The target was UPF0235 protein ENN66_02100, from Bacteria.

Target sequence: MSRLWFQENKDGVVFRVHVQPRSSRNRLLGRHGEALKISLTAPPVEGAANRLCREFVAELLGLSKSQVEVVAGLKSRLKTIQVETLSGAELLRRCEIAESLNGCTLMAEAPRRPKAGGNDN

Starting nanobody, numbered sequentially along the chain: QVQLAETGGGLVQPGGARTLSCAASESVSSAYLMGWYRQAPGKPRELVAEILDDGSTYYGDSLKGRFTISRDNAANTVNLQMNNLAPEDTALYYCNAFYEEGDELYEYWGQGTQVTVSS

Predicted starting complex, target first:
């Protein structure tokens, strides 16, 4: 299972979401590398897509919409998400619950290619 | 098979400045995200700065506004300007990048460059 990247900061925690655009519905698709993978019904580069991303991530994780902000990647399929008042451990638990409820524990995507270099232990 | 190479590390005195550069074997303008991370002995690796394909940036809050990430298309590098360096900035600094191949994003890492701030 791919390891979700996150980093705690003074306001809570940041992590990444990879958006699959132009889907028939908003869905949690599992993991893509170190990011959470979701589908959205809107194109990923418009303001509506960012509002949908915030709302859907909040719904998935059982958070209020005001706790979730897109802090980088507003016009990108790869977005950096700030969650207010949440620890990294709580983020992981909520992501695992969401993945279980959405059937993402099976092979939802192909394995990533190995990273070149491999110099970190 | 993207290769990333960091340069610019070395010994620096407290209060000093340094620019790290990450050269890529592919165009830096085609990367979805390029970022700088650092890892000090006994600490987890932490994000220092990232720049995305839309030009937006994000910085780790421990940096207190002292660092700036930028893309240099002419040199084909992503640079980290570090100012007012202190001993807590001593770490191995890594560059990473996400590139699209097909409809998937793949993550690549450099080997790292050491920055040491002496007392």

All structures and binding changes here were computational predictions, not observations.

Summary for Asp54His, in the binder's CDR2: a large predicted setback. Asp54 had rested against target Gly73 and Lys75 and hydrogen-bonded to the backbone of Leu74 and Lys75. The mutant could not be placed reliably on the target. A short carboxylate is well suited to accepting hydrogen bonds from a loop's backbone, and a bulkier imidazole probably could not reproduce that fit.

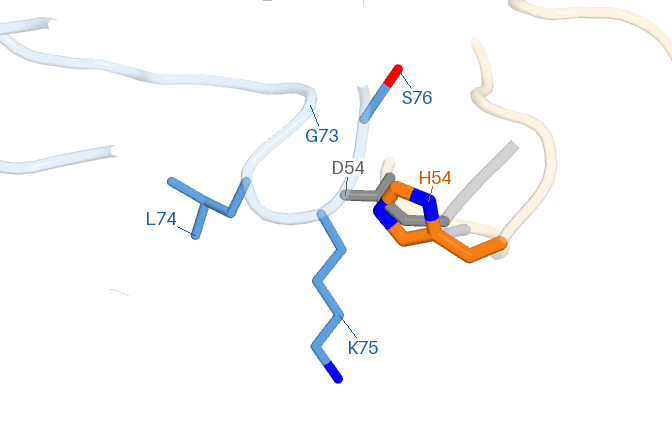
Asp54His overlaid on the earlier pose near target Gly73 to Ser76, with the old side chain gray, the new one orange and target residues blue. Here and below, any dashes link polar atoms that lie close in one sampled model; the discussion ignores those that don't recur across predictions.

With Asp53Ser, also in CDR2, the binder was predicted to grip far more loosely than the incumbent, still the starting design. Asp53 had hydrogen-bonded to target Ser76, and no dependable binding arrangement emerged without it. Serine can also hydrogen-bond, but it may have lacked the necessary reach or charge.

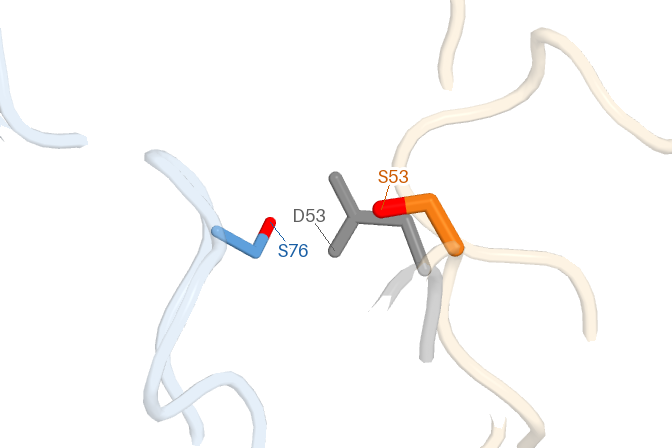
Asp53Ser beside target Ser76.

Phe98His, in CDR3, was assessed as a predicted gain. Phe98 had leaned on target Leu78, whereas histidine only grazed target Arg16, and binder Glu104 stopped resting against target His32. The substitution kept a ring while adding polarity, but the contacts did not explain the improvement. This mutant became the incumbent.

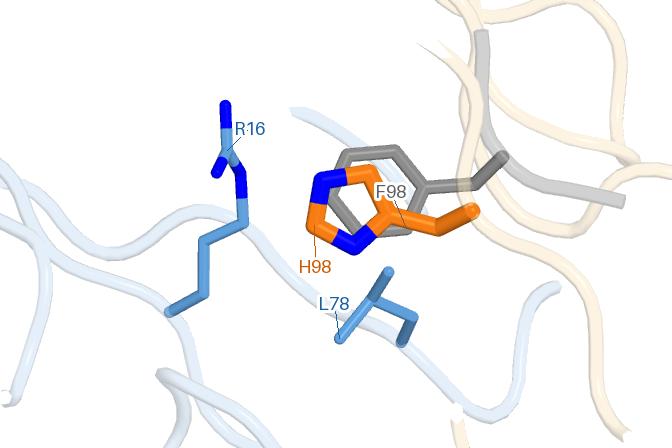
Phe98His with target Arg16 and Leu78.

The next change, Asp54Glu, made the predicted hold much looser. In the incumbent, binder Asp54 nestled against target Gly73, Lys75 and Ser76, with hydrogen bonds to the backbone of Leu74, Lys75 and Ser76. The mutant gave no trustworthy complex. Glutamate keeps the charge and adds just one methylene, so the loop appeared to need the carboxylate at a particular distance.

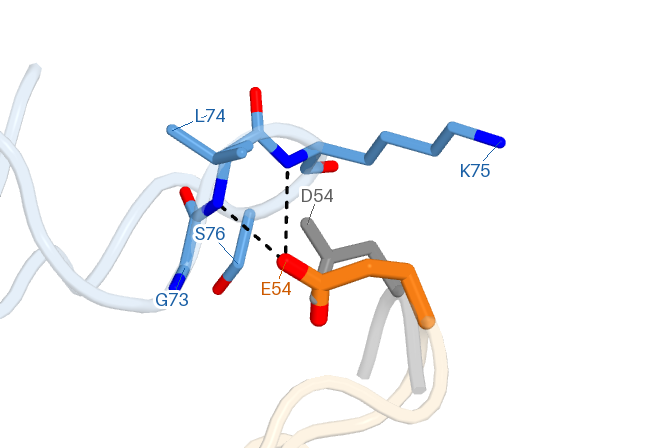
Asp54Glu beside target Gly73, Leu74, Lys75 and Ser76.

In summary, Asp103Gly in CDR3 was a neutral change in predicted binding. Both residues only brushed target His32, suggesting that the aspartate side chain contributed little. Binder Glu104 gained a hydrogen bond and close contact with target His32, and binder Leu105 met target His18, but these brought no net benefit. The incumbent stayed.

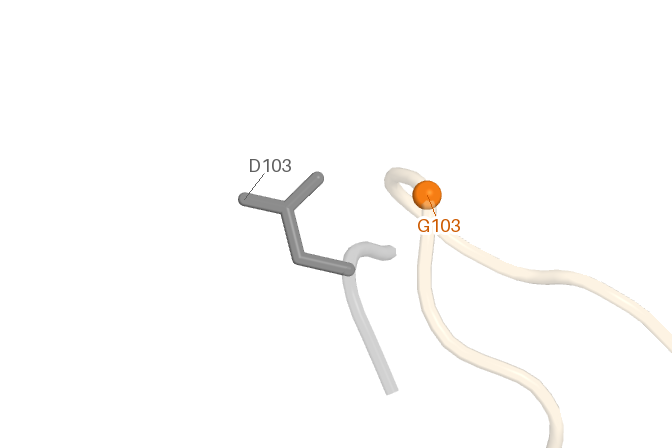
Asp103Gly, with no target residue close enough to be drawn.

Once Asp54Phe was made, the expected grip fell far below the incumbent's, and the mutant's position on the target became uncertain. A phenyl ring cannot accept the hydrogen bonds that binder Asp54 took from the backbone of target Leu74 to Ser76. Hydrophobic bulk seemed a poor replacement at this polar site.

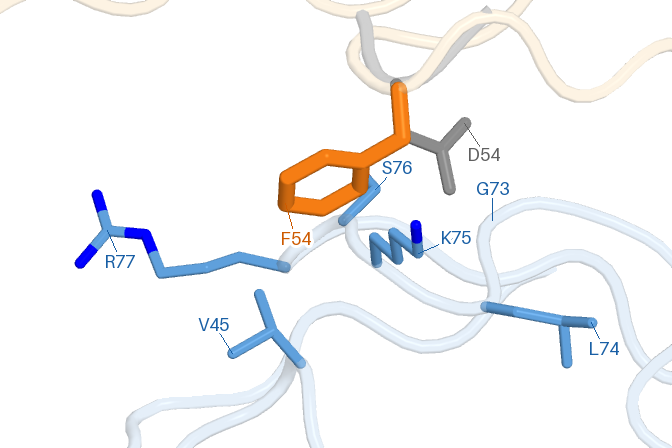
Asp54Phe overlaid on the earlier pose, with target Val45 and Gly73 to Arg77.

For Tyr58Arg, in CDR2, the computed verdict was a heavy loss. Tyr58 had covered target Val14 and Val71 while hydrogen-bonding to Asn9, and the mutant had no reliable placement. Arginine can donate hydrogen bonds, but its flexible, charged side chain was probably a poor cover for two strand valines.

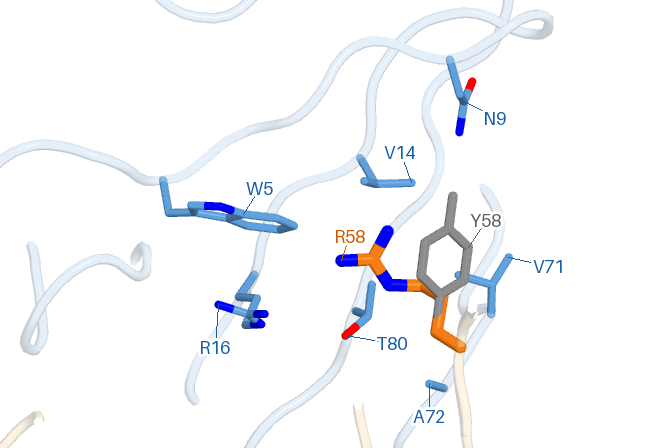
Tyr58Arg overlaid on the earlier pose, with target residues including Asn9, Val14 and Val71.

Changing CDR3 by His98Asp greatly loosened the predicted hold. Binder His98 had only skimmed target Arg16, and although aspartate might seem a natural partner for it, no credible complex resulted. Target Arg16 had already paired with binder Glu50 in the starting design. Since phenylalanine and histidine were both accommodated, position 98 may have needed a ring or been unable to bear a negative charge.

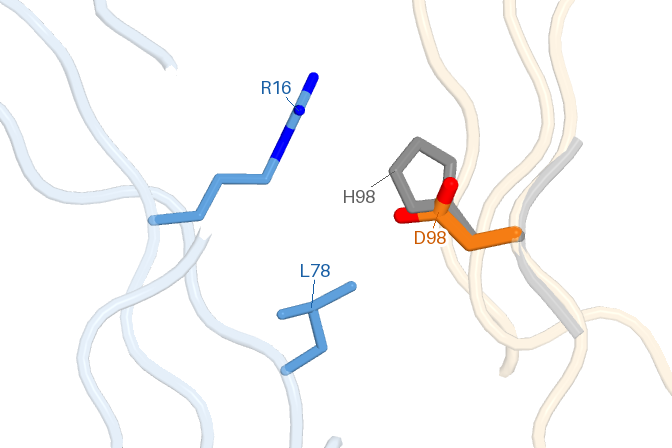
His98Asp overlaid on the earlier pose, with target Arg16 and Leu78.

Summary for Ser56Lys, in CDR2: a major setback for predicted binding. Ser56 had sat against target Ala72 and hydrogen-bonded to the backbone of Gly73. The mutant could not be positioned with confidence. Such a close approach to the main chain probably suited a small hydroxyl and left little room for lysine.

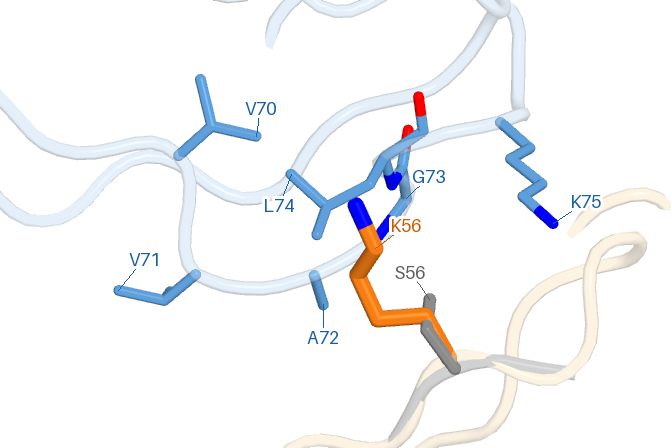
Ser56Lys overlaid on the earlier pose, with target Val70 to Lys75.

With Ser56Phe in place, the modelled grip was far weaker than the incumbent's, and the binding arrangement was unresolved. Phenylalanine had no hydroxyl to offer target Gly73 and added bulk beside target Ala72. That a charged and a hydrophobic replacement fared alike pointed to size, the lost hydrogen bond, or both.

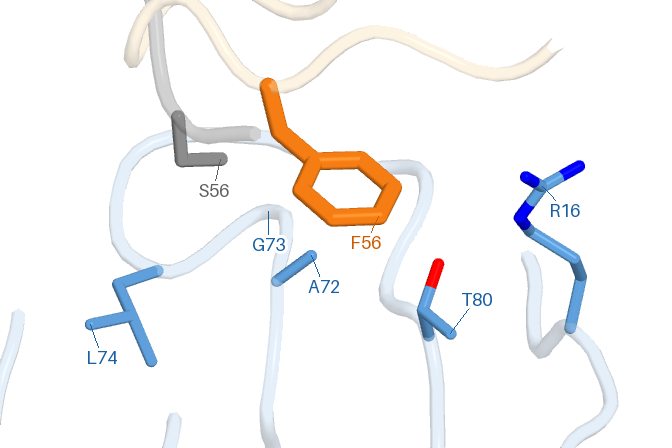
Ser56Phe with target residues including Ala72, Gly73 and Leu74.

Asp54Tyr was judged a large predicted loss, with no dependable model of the complex. Tyrosine carries a hydroxyl, but at the far end of a ring, presumably out of position for the backbone of target Leu74 to Ser76. Like histidine, glutamate and phenylalanine, it was larger than the aspartate it replaced.

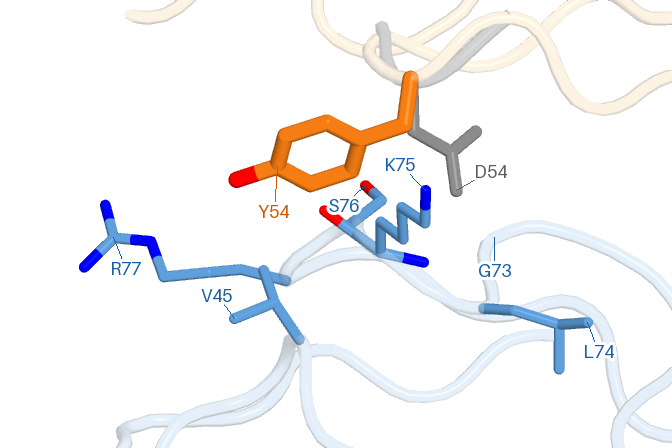
Asp54Tyr overlaid on the earlier pose, with target Val45 and Gly73 to Arg77.

The effect of Thr57Phe, in CDR2, was a looser predicted hold. Threonine and phenylalanine both made only glancing contact with target Val71 and Ala72, so the ring gained nothing, while binder Ser56 lost its snug contact with target Ala72. Replacing the β-branched threonine may have shifted this stretch of the binder. The incumbent was retained.

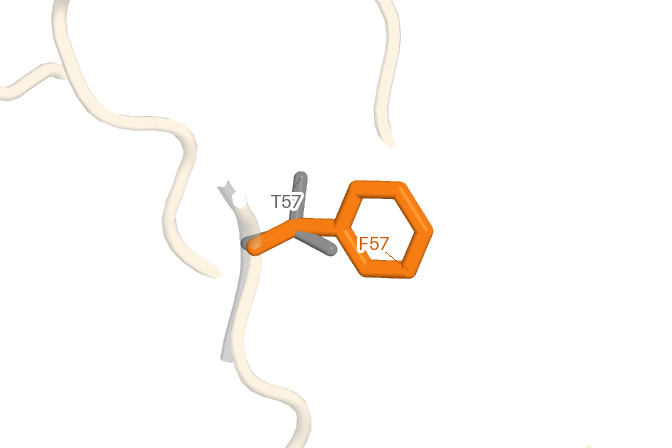
Thr57Phe, with no target residue near enough to be shown.

Glu107Val, in CDR3, amounted to a large predicted improvement. Glu107 had formed a salt bridge with target Arg112 but also lay close to the like charge of target Glu34. Valine gave up the bridge and settled against target Gly33 and Glu34. Elsewhere, binder Tyr32, Tyr37 and His98 gained contact with target Arg77, Trp5 and Leu78, respectively. Relief of the repulsion, together with the new packing, probably outweighed the lost ion pair. The mutant became the incumbent, carrying Phe98His forward.

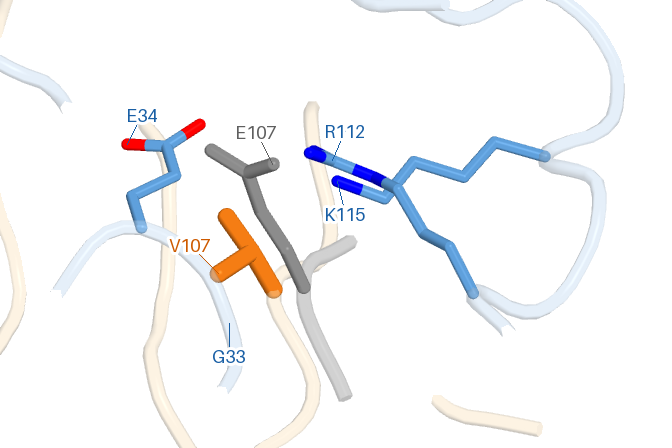
Glu107Val with target Gly33, Glu34, Arg112 and Lys115.

Once Tyr32Ile was made in CDR1, the binder was expected to grip more tightly than the incumbent. Isoleucine lay against target Arg77 and Leu78 just as tyrosine had, so the aromatic ring seemed dispensable. Binder Glu26 gained a salt bridge with target Arg113, and binder Glu100 met and hydrogen-bonded to target His18. Binder Leu52 and His98 lost contact with target Ala72 and Leu78, respectively. The smaller side chain may have let the loops settle more favorably, and this mutant took over as incumbent.

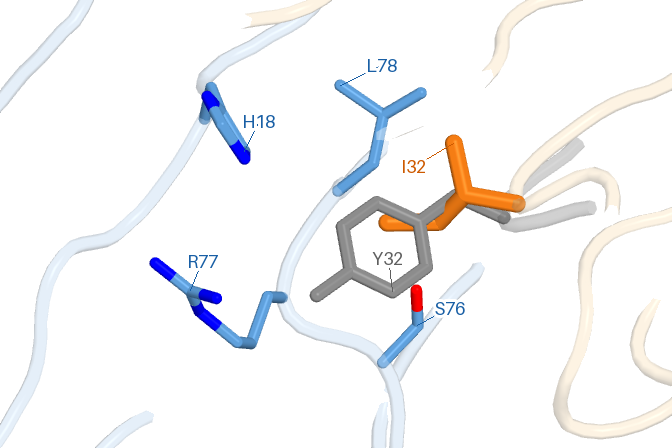
Tyr32Ile with target His18, Ser76, Arg77 and Leu78.

The computed verdict on Glu100Asp, in CDR3, was neutral. Aspartate kept the hydrogen bond and packing with target His18 but, being shorter, lost the salt bridge and packing with target Arg77. Binder Leu105 also drew away from target His18. The bridge therefore appeared not to be essential, and the incumbent remained.

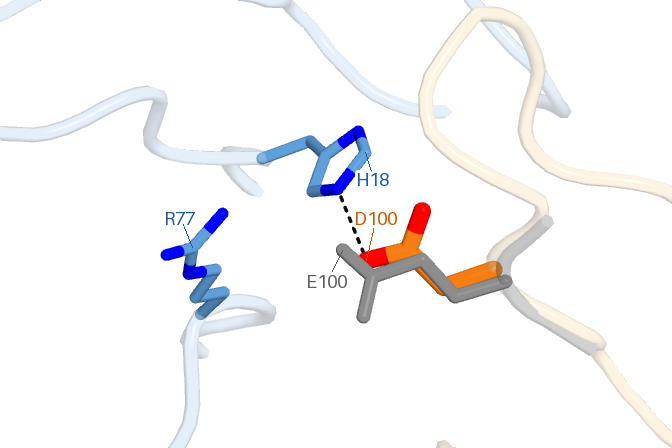
Glu100Asp with target His18 and Arg77.

The change Leu105Ile, in CDR3, left the predicted hold neither tighter nor looser. Leucine had touched target His18, His32, Gly33 and Leu78, while isoleucine kept only His18 and Leu78. Those two contacts seemed sufficient for an aliphatic side chain of this size. The substitution was not kept.

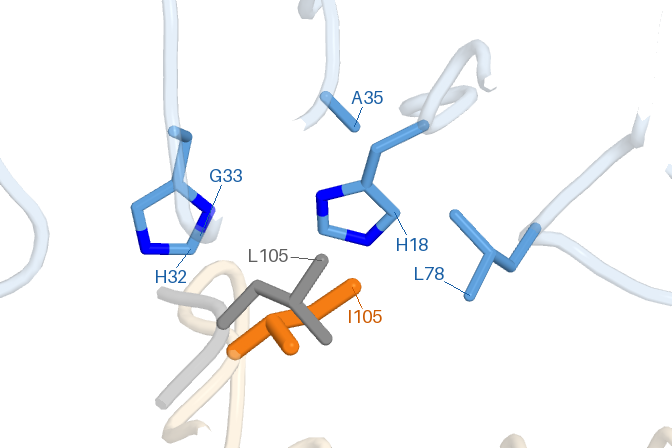
Leu105Ile with target His18, His32, Gly33, Ala35 and Leu78.

The best design overall combined Tyr32Ile, Phe98His and Glu107Val. It was predicted to bind far better than the starting nanobody, with a confidently modelled interface.

Final sequence: QVQLAETGGGLVQPGGARTLSCAASESVSSAILMGWYRQAPGKPRELVAEILDDGSTYYGDSLKGRFTISRDNAANTVNLQMNNLAPEDTALYYCNAHYEEGDELYVYWGQGTQVTVSS

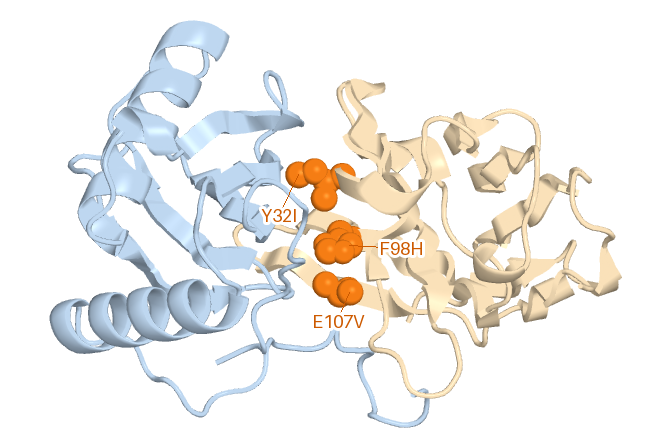
The whole final complex, with the target pale blue, the binder pale orange and the side chains that differ from the start as orange spheres.

For this target, the predictions favored a closely fitted CDR2: Asp54 against the backbone of the target loop around Leu74 and Lys75, Asp53 at target Ser76, a small Ser56 at target Gly73, and Tyr58 over target Val14 and Val71. They also favored a compact hydrophobe at binder position 107 near target Gly33 and Glu34, isoleucine at 32 against target Arg77 and Leu78, and histidine at 98. Either acid served at binder position 100, leucine or isoleucine at 105, and aspartate or glycine at 103. Binder Leu33, Tyr37, Leu47 and Glu50 kept their contacts around target Trp5 and Arg16, but were never varied.

The predictions argued against larger side chains at binder positions 54, 56 and 57, serine at 53, arginine at 58, aspartate at 98, and an acid at 107 facing target Glu34.